# Exploring a nanobody interface with molybdopterin converting factor

The target is molybdopterin converting factor.

Target sequence: MEIQIISFGKISEFIAHQKLEISDISNTDELKAYLETSFPLLSNMKYKLSLNKDIVQENTAISNQDTVGIMPPFSGG

Starting nanobody, numbered sequentially rather than by an antibody scheme: QVQLQESGGGLVQPGGSLRLSCAASGLIFSEHDFSWYRQAPGKERELVATTGSSGIYTQYADSVKGRFTISRDNAKNTVSLQMNSLKPEDTAVYYCNLLAAGPRSLIDYWGQGTQVTVSS

The predicted pose of the binder on its target:
């Protein structure tokens, strides 16, 4: 399947906005493991995922053409 | 409350230049990415440029690459768009945008827009 990655803040300095082709990943927990393997800097920092603009709070299924955001924690609001 | 205010639009001849500015308040400016979008009459709003929180990451729509430059000034809490070599197809309302994390979802914040008209 293909997903759209968008990155925020300092994460965008080492993960570009891009489309990823993935085949063995079906949920956000599996995607998180893949991202931390692919971009080890993520494993050393706090970050959040979003799925189609919804903040991921628990393991969630991923569908083809979904948009995944990768962001540092925000203060305020 | 988050507020975005654009300025710098106007009427300019083809080949001319304009510099847009966006003042941001109600947030920690240095932690956020900002974008410029534009919307021409009868068309959907489209991404023009994005600047990352440090100013190192930038992205541009293919139609504006080499002509537009996005920049940010974290000391003044402003984002700017330098628009050079303007063409009639650049005519649009230009919007400053921030996509921020809310409690359960990402939230888009938009300014009111500033009109850019490129006409002879």
């Amino acid at each position: 399947m293909e997903i759209q990655i968008i990155s925020f803040g300092k994460i965008s300095e080492f993960i570009a906005h891009q489309k990823l082709e993935i085949s063995d990943i079906s949920n956000t927990d599996e995607l998180k493991a893949y991202l931390e393997t692919s971009f080890p800097l993520l494993s050393n920092m706090k970050y959040k995922l979003s799925l189609n603009k919804d903040i991921v709070q628990e393991n969630t299924a991923i569908s083809n053409q979904d948009t995944v955001g990768i962001m540092p924690p925000f203060s305020g609001g | 409350q988050v507020q975005l205010q654009e300025s710098g639009g106007g009427l300019v001849q083809p080949g001319g230049s304009l510099r847009l500015s966006c003042a941001a308040s109600g947030l920690i400016f240095s932690e956020h990415d900002f974008s410029w979008y534009r919307q021409a009459p009868g068309k959907e709003r489209e991404l023009v440029a994005t600047t990352g929180s440090s100013g190192i990451y930038t992205q541009y729509a293919d139609s504006v690459k080499g002509r537009f430059t996005i920049s940010r000034d974290n000391a003044k809490n402003t984002v700017s768009l330098q628009m050079n070599s303007l063409k009639p197809e650049d005519t649009a309302v230009y919007y400053c945008n921030l996509l921020a994390a809310g409690p359960r979802s990402l939230i888009d914040y938009w300014g009111q827009g500033t009109q850019v008209t490129v006409s002879s």

Every structure and every verdict here comes from computation, not from measurement.

## D33I

Would D33I be expected to bind less well than the starting design? No, it is predicted to bind better, and it becomes the current lead.

In CDR1, Asp33 hydrogen-bonds to the backbone of target Gly9, whereas Ile33 rests against target Phe8 and His17. Removing a charge beside an aromatic ring plausibly helps. The nanobody's Ser53 takes over the Gly9 bond, though its Ser54 loses one to target Glu13.

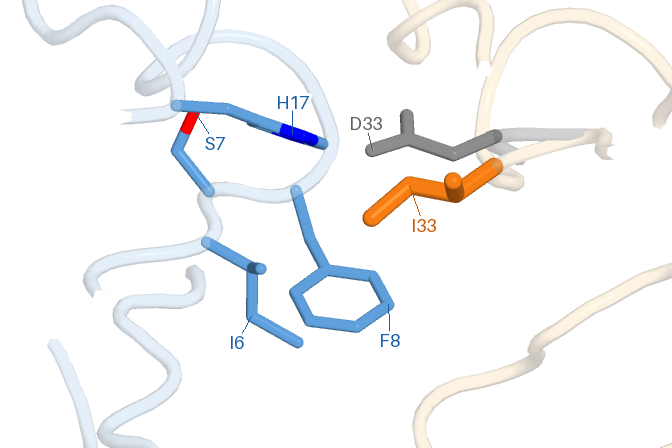
D33I with the old binder laid onto the new pose, showing the old side chain in gray, the new in orange, and target Ile6, Ser7, Phe8 and His17 in blue. Only one of the repeated predictions is pictured each time, with dashes for its possible hydrogen bonds; the text goes by what most predictions agree on, which may be fewer bonds.

## G102T

Where does G102T stand against the current lead in predicted binding? Level with it, so Gly102 stays.

This CDR3 glycine only grazes target Ile55, and threonine merely adds a brush with target Phe74. Elsewhere, the nanobody's Glu31 meets target Pro72 while its Ile33 leaves target His17. Position 102 seems too peripheral for this small addition to matter.

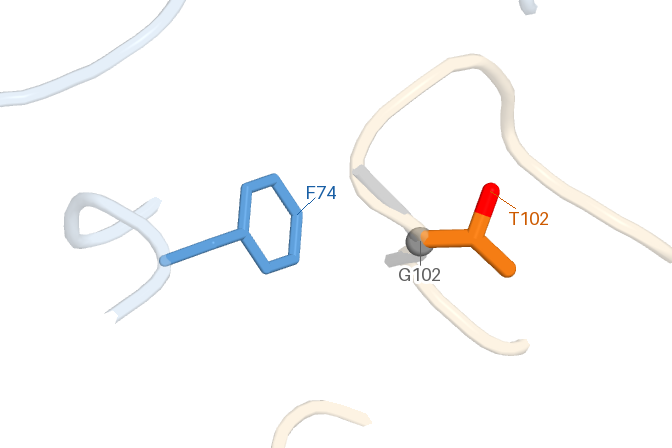
G102T beside target Phe74.

## S53N

Is the S53N mutant a stronger binder in the model? No, it binds about as well and is not kept.

In CDR2, Ser53's hydrogen bond to the backbone of target Gly9 gives way to simple contact between Asn53 and that residue. The nanobody's Glu31 also reaches target Pro72. The bond looks dispensable, at least with these contacts in its place.

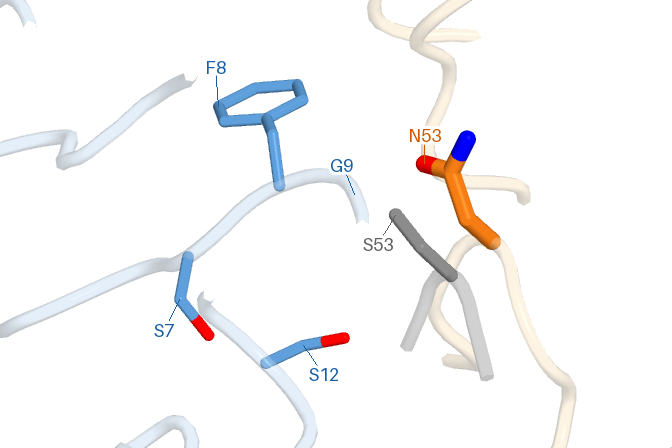
S53N with target Ser7, Phe8, Gly9 and Ser12.

## I33L and T50I

Is predicted binding gained or reduced with I33L and T50I? Greatly reduced, and the pair is dropped.

In the current lead, Ile33 lies against target Phe8 and His17, and CDR2's Thr50 skims the same histidine. The mutant cannot be placed reliably on the target. Reshaping one side chain and enlarging another may crowd this spot, but neither can be blamed individually.

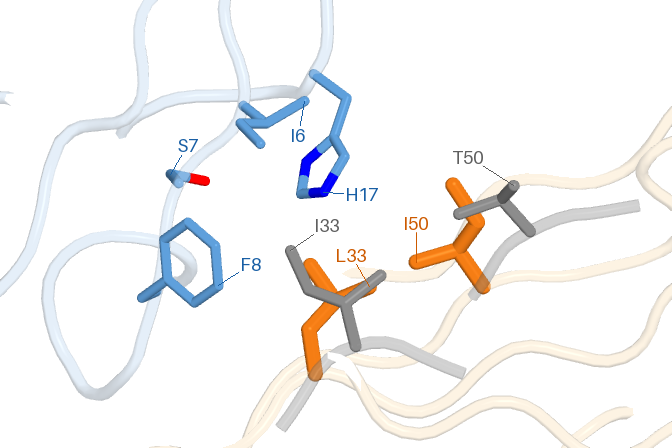
I33L and T50I with target Ile6, Ser7, Phe8 and His17.

## T50S

Which way does predicted binding move with T50S? It stays flat, and the current lead stands.

Serine lacks threonine's methyl group, and the faint contact with target His17 fades, while the nanobody's Glu31 picks up target Pro72. Thr50 apparently contributes little directly.

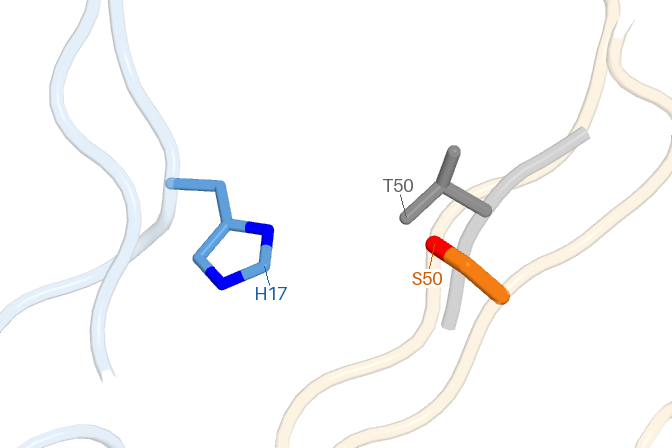
T50S near target His17.

## Y57F and A100P

Would the Y57F and A100P mutant be expected to bind less well than the current lead? Yes, far less well, so it is set aside.

CDR2's Tyr57 covers target Ala16 and His17 and hydrogen-bonds to the His17 backbone, while CDR3's Ala100 has no consistent partner. The mutant yields no trustworthy binding arrangement. Phenylalanine removes a hydroxyl and proline restricts the loop's backbone, so either could be responsible.

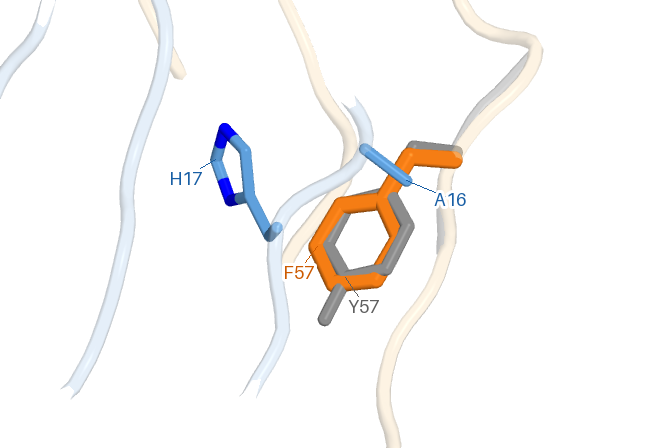
Y57F near target Ala16 and His17, with the mutant laid onto the earlier design's pose.

## S53Q

Where does the model place S53Q relative to the current lead? Far behind, so Ser53 remains.

Serine bonds to the backbone of target Gly9, but with glutamine the model cannot settle on a complex. Since asparagine is tolerated without that bond, glutamine's extra length is a likelier problem than the bond's loss.

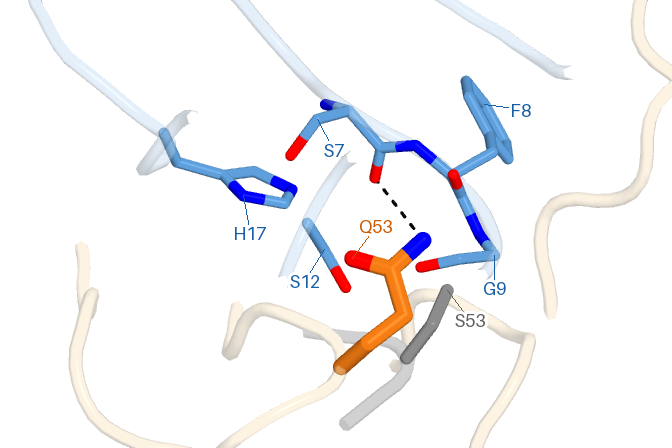
S53Q with target Ser7, Phe8, Gly9, Ser12 and His17.

## A101G

Is A101G predicted to be a stronger binder? No, it is weaker and is discarded.

In CDR3, Ala101 sets its methyl group against target Phe8. Glycine gives that up and only brushes target Phe74. Lost nonpolar contact, perhaps together with a looser loop, would explain the decline.

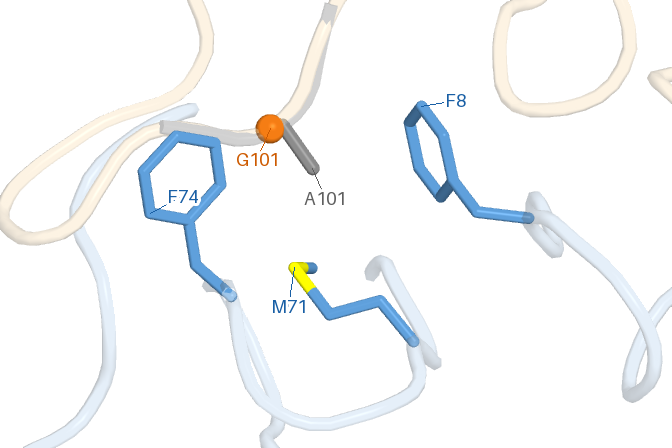
A101G with target Phe8, Met71 and Phe74.

## G102P

Is computed binding gained or reduced with G102P? Sharply reduced, so proline is not adopted.

Gly102 hardly reaches target Ile55, yet the mutant has no dependable placement. With threonine tolerated here, the likely trouble is proline's ring, which restricts backbone angles and may distort CDR3.

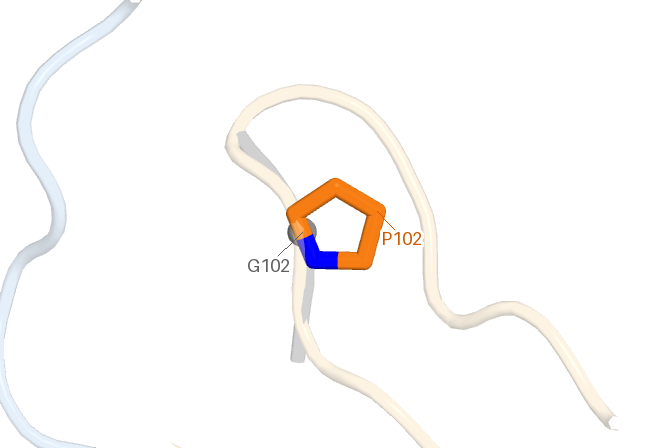
G102P, with no target residue close enough to be drawn.

## A101Y

In which direction does A101Y move predicted binding? Strongly upward, making this mutant the current lead.

Where alanine reaches only target Phe8, Tyr101 spans target Phe8, Met71 and Phe74 and hydrogen-bonds to the backbone of target Pro72. The nanobody's Phe29 also settles against target Phe74. Tyrosine seems well matched to this patch, offering a broad ring for the greasy side chains and a hydroxyl for the nearby backbone.

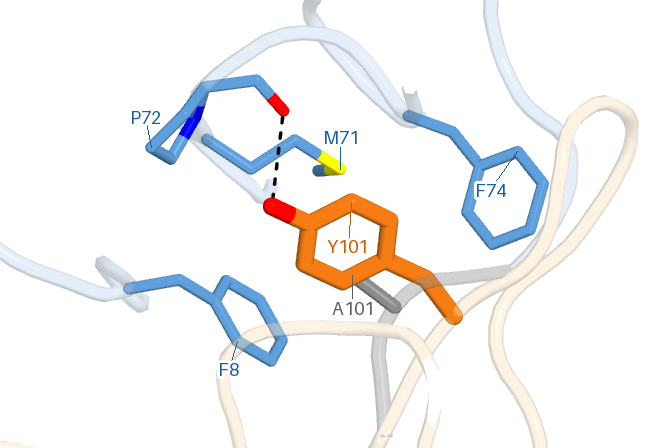
A101Y with target Phe8, Met71, Pro72 and Phe74.

## S54N and G102T

Would S54N with G102T be expected to bind less well than the current lead? No, it is predicted to bind better, and both replacements carry forward.

CDR2's Ser54 grazes target Ser12 and Glu13, and Asn54 only Glu13. Thr102, like the glycine before it, skims target Ile55 and Phe74. The nanobody's Glu31 loses target Phe8, and its Ser53 loses target Gly9. These contacts don't explain the gain. G102T alone was neutral, but in an earlier design, so the credit stays shared.

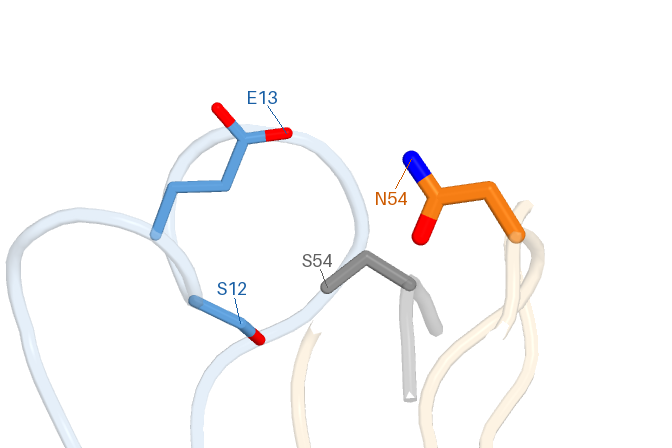
S54N beside target Ser12 and Glu13.

## Y101P

Where does Y101P stand against the current lead in modelled binding? Well behind, by a large margin, so Tyr101 stays.

Proline still touches target Phe8, Met71 and Phe74 but lacks tyrosine's bond to target Pro72. Although the nanobody's Ser53 regains its bond to target Gly9, its Phe29 lets go of target Phe74, Gly76 and Gly77. Touching the same patch is apparently not enough.

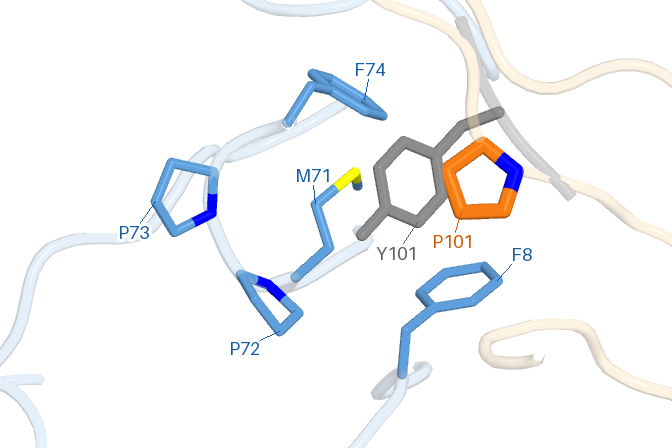
Y101P with target Phe8, Met71, Pro72, Pro73 and Phe74.

## Y57D

Is the Y57D mutant a stronger binder by prediction? No, it is weaker and is left behind.

Aspartate keeps the hydrogen bond to the backbone of target His17 and adds one to its side chain, but gives up tyrosine's coverage of target Ser12, Ala16 and His17. The nanobody's Phe29 and Ser30 also lose contacts with the target's C-terminal tail. Added polar bonding seems a poor trade for the ring's surface.

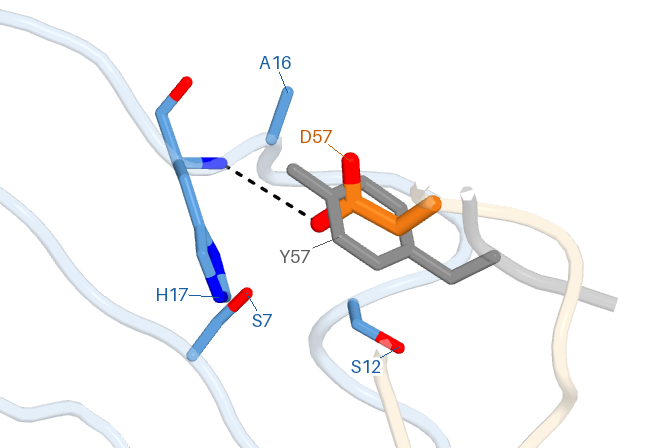
Y57D with target Ser7, Ser12, Ala16 and His17.

## L99F and R104V

Do L99F and R104V together gain or reduce predicted binding? They reduce it steeply, and neither is kept.

Both sit in CDR3. Leu99 touches target Phe8, and Phe99 extends to target Ile6 and Lys53 too. Val104 preserves arginine's backbone-to-backbone bond with target Ile55. The contacts offer no explanation for the drop, and a wider footprint clearly need not mean a better prediction.

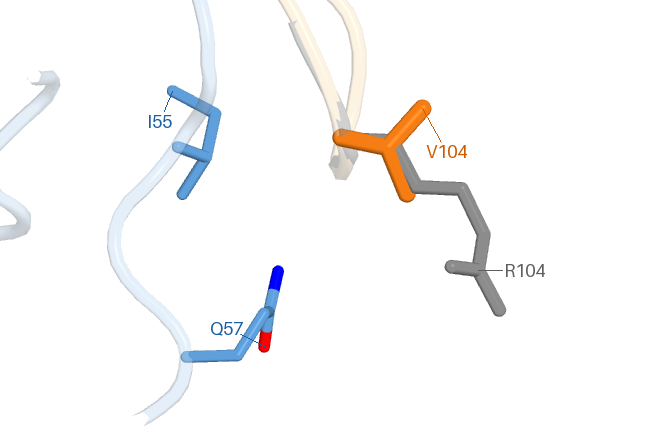
R104V near target Ile55 and Gln57.

## F29G and L106W

Which way does computed binding go with F29G and L106W? Far downward, leaving the current lead in place.

CDR1's Phe29 lies along target Phe74, Gly76 and Gly77. CDR3's Leu106 nestles among target Phe8, Ser50, Lys53 and Met71, and forms a backbone-to-backbone bond with Lys53. No convincing complex emerges for the mutant. Removing a ring at one site or forcing one into the other could each account for that.

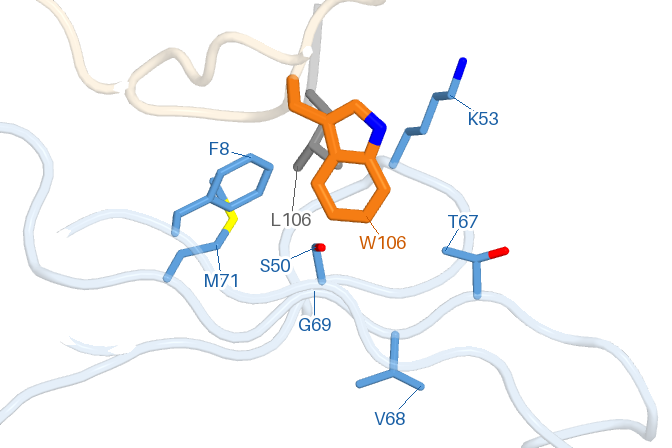
L106W with target Phe8, Ser50, Lys53, Thr67, Val68, Gly69 and Met71.

## R104G and S105A

Would R104G with S105A be expected to bind less well than the current lead? Yes, much less well, and the pair is dropped.

Gly104 retains the backbone bond to target Ile55, while Ala105 loses only serine's light touch on target Asp54. The nanobody's Tyr101 gains contacts with target Ile55 and Phe74, and its Glu31 bonds to target Gly9, but its Phe29 and Ser30 lose contacts with the target's tail. A more flexible CDR3 might underlie this shift, though the replacements cannot be separated.

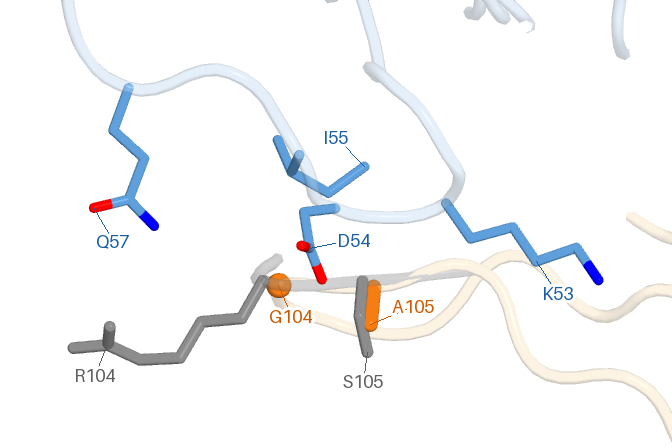
R104G and S105A with target Lys53, Asp54, Ile55 and Gln57.

## Y101F

Where does the prediction put Y101F relative to the current lead? Far behind, so tyrosine is retained.

Phenylalanine covers target Phe8, Met71, Pro72 and Phe74, but without the hydroxyl it makes no bond to the Pro72 backbone. The nanobody's Glu31 and Ser53 gain bonds to target Gly9, while its Phe29 and Ser30 again shed tail contacts. The hydroxyl may help seat the ring in a way that also suits CDR1.

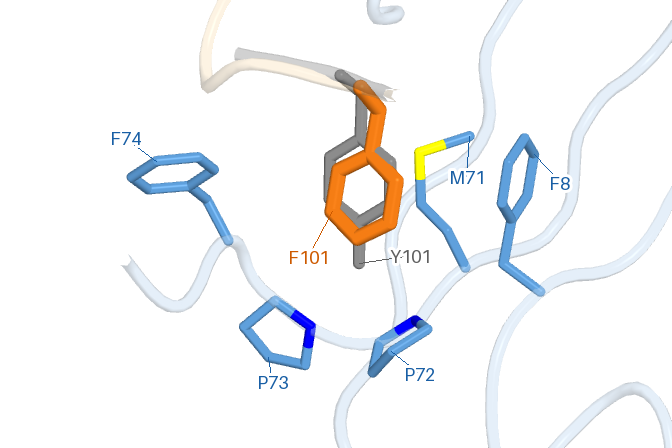
Y101F with target Phe8, Met71, Pro72, Pro73 and Phe74.

## I33N and R104W

Is the mutant with I33N and R104W a stronger binder in the model? Yes, stronger, and it becomes the current lead.

Asn33 gives up isoleucine's contact with target His17, keeps target Phe8 and adds a hydrogen bond to the backbone of target Ser7. Trp104 maintains the backbone bond to target Ile55, while the nanobody's Leu106 slips off target Phe8. An uncharged amide may suit a spot offering both ring and backbone, but the gain belongs to the pair.

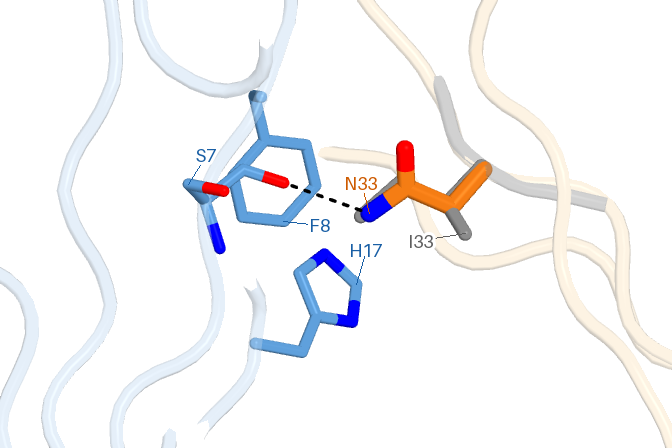
I33N with target Ser7, Phe8 and His17.

## Y101W

Is predicted binding gained or reduced with Y101W? Heavily reduced, and Tyr101 stays.

Tryptophan touches target Phe8, Met71, Pro72 and Phe74 and even keeps a bond to the Pro72 backbone. However, the nanobody's Phe29 loses target Phe74 and Gly76, and its Ser30 loses Phe74 as well. A ring plus a hydrogen bond is therefore not sufficient, and tyrosine's particular size and geometry probably matter.

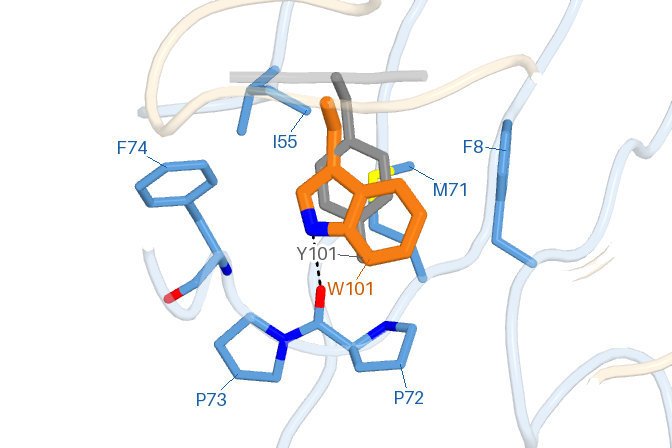
Y101W with target Phe8, Ile55, Met71, Pro72, Pro73 and Phe74.

## What the target wants from a binder

The best design overall carries D33N, S54N, A101Y, G102T and R104W. It is predicted to bind far better than the starting nanobody, with a confidently modelled interface.

Final sequence: QVQLQESGGGLVQPGGSLRLSCAASGLIFSEHNFSWYRQAPGKERELVATTGSNGIYTQYADSVKGRFTISRDNAKNTVSLQMNSLKPEDTAVYYCNLLAYTPWSLIDYWGQGTQVTVSS

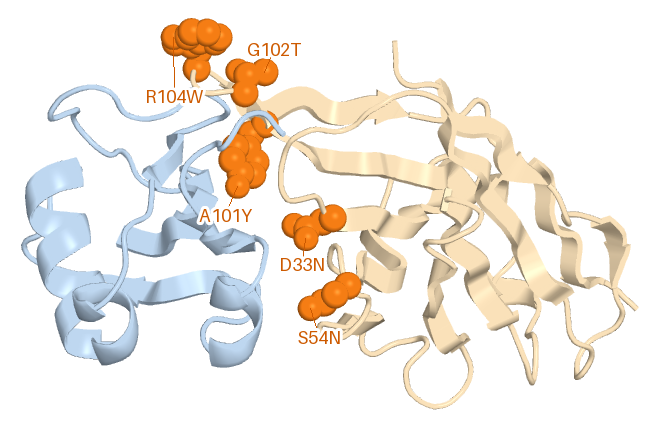
The whole final complex, with the target in pale blue, the binder in pale orange and side chains that differ from the start as orange spheres.

Above all, the predictions favor tyrosine at nanobody position 101, covering target Phe8, Met71 and Phe74 and bonding to the target's Pro72 backbone. Around it, the nanobody's Leu99 meets target Phe8, and its Phe29, Ser30 and Pro103 gather at target Phe74. Weakened CDR1 contact with this tail recurs in several poorer mutants.

Along target residues 53 to 55, the models retain backbone bonds from the nanobody's Trp104 and Leu106, plus a salt bridge from its Asp108 to target Lys53. Side chains still appear to matter, since the bond from position 104 survives in much poorer mutants too. Near target His17, the predictions prefer tyrosine to aspartate at nanobody position 57. Position 33 does best with an uncharged side chain, either isoleucine or, alongside Trp104, asparagine.

On the nanobody, the predictions argue against proline at 101 or 102, glutamine at 53, and glycine, phenylalanine or tryptophan at 101. They favor side chains that fit their site and preserve neighboring contacts over those that simply touch more of the target.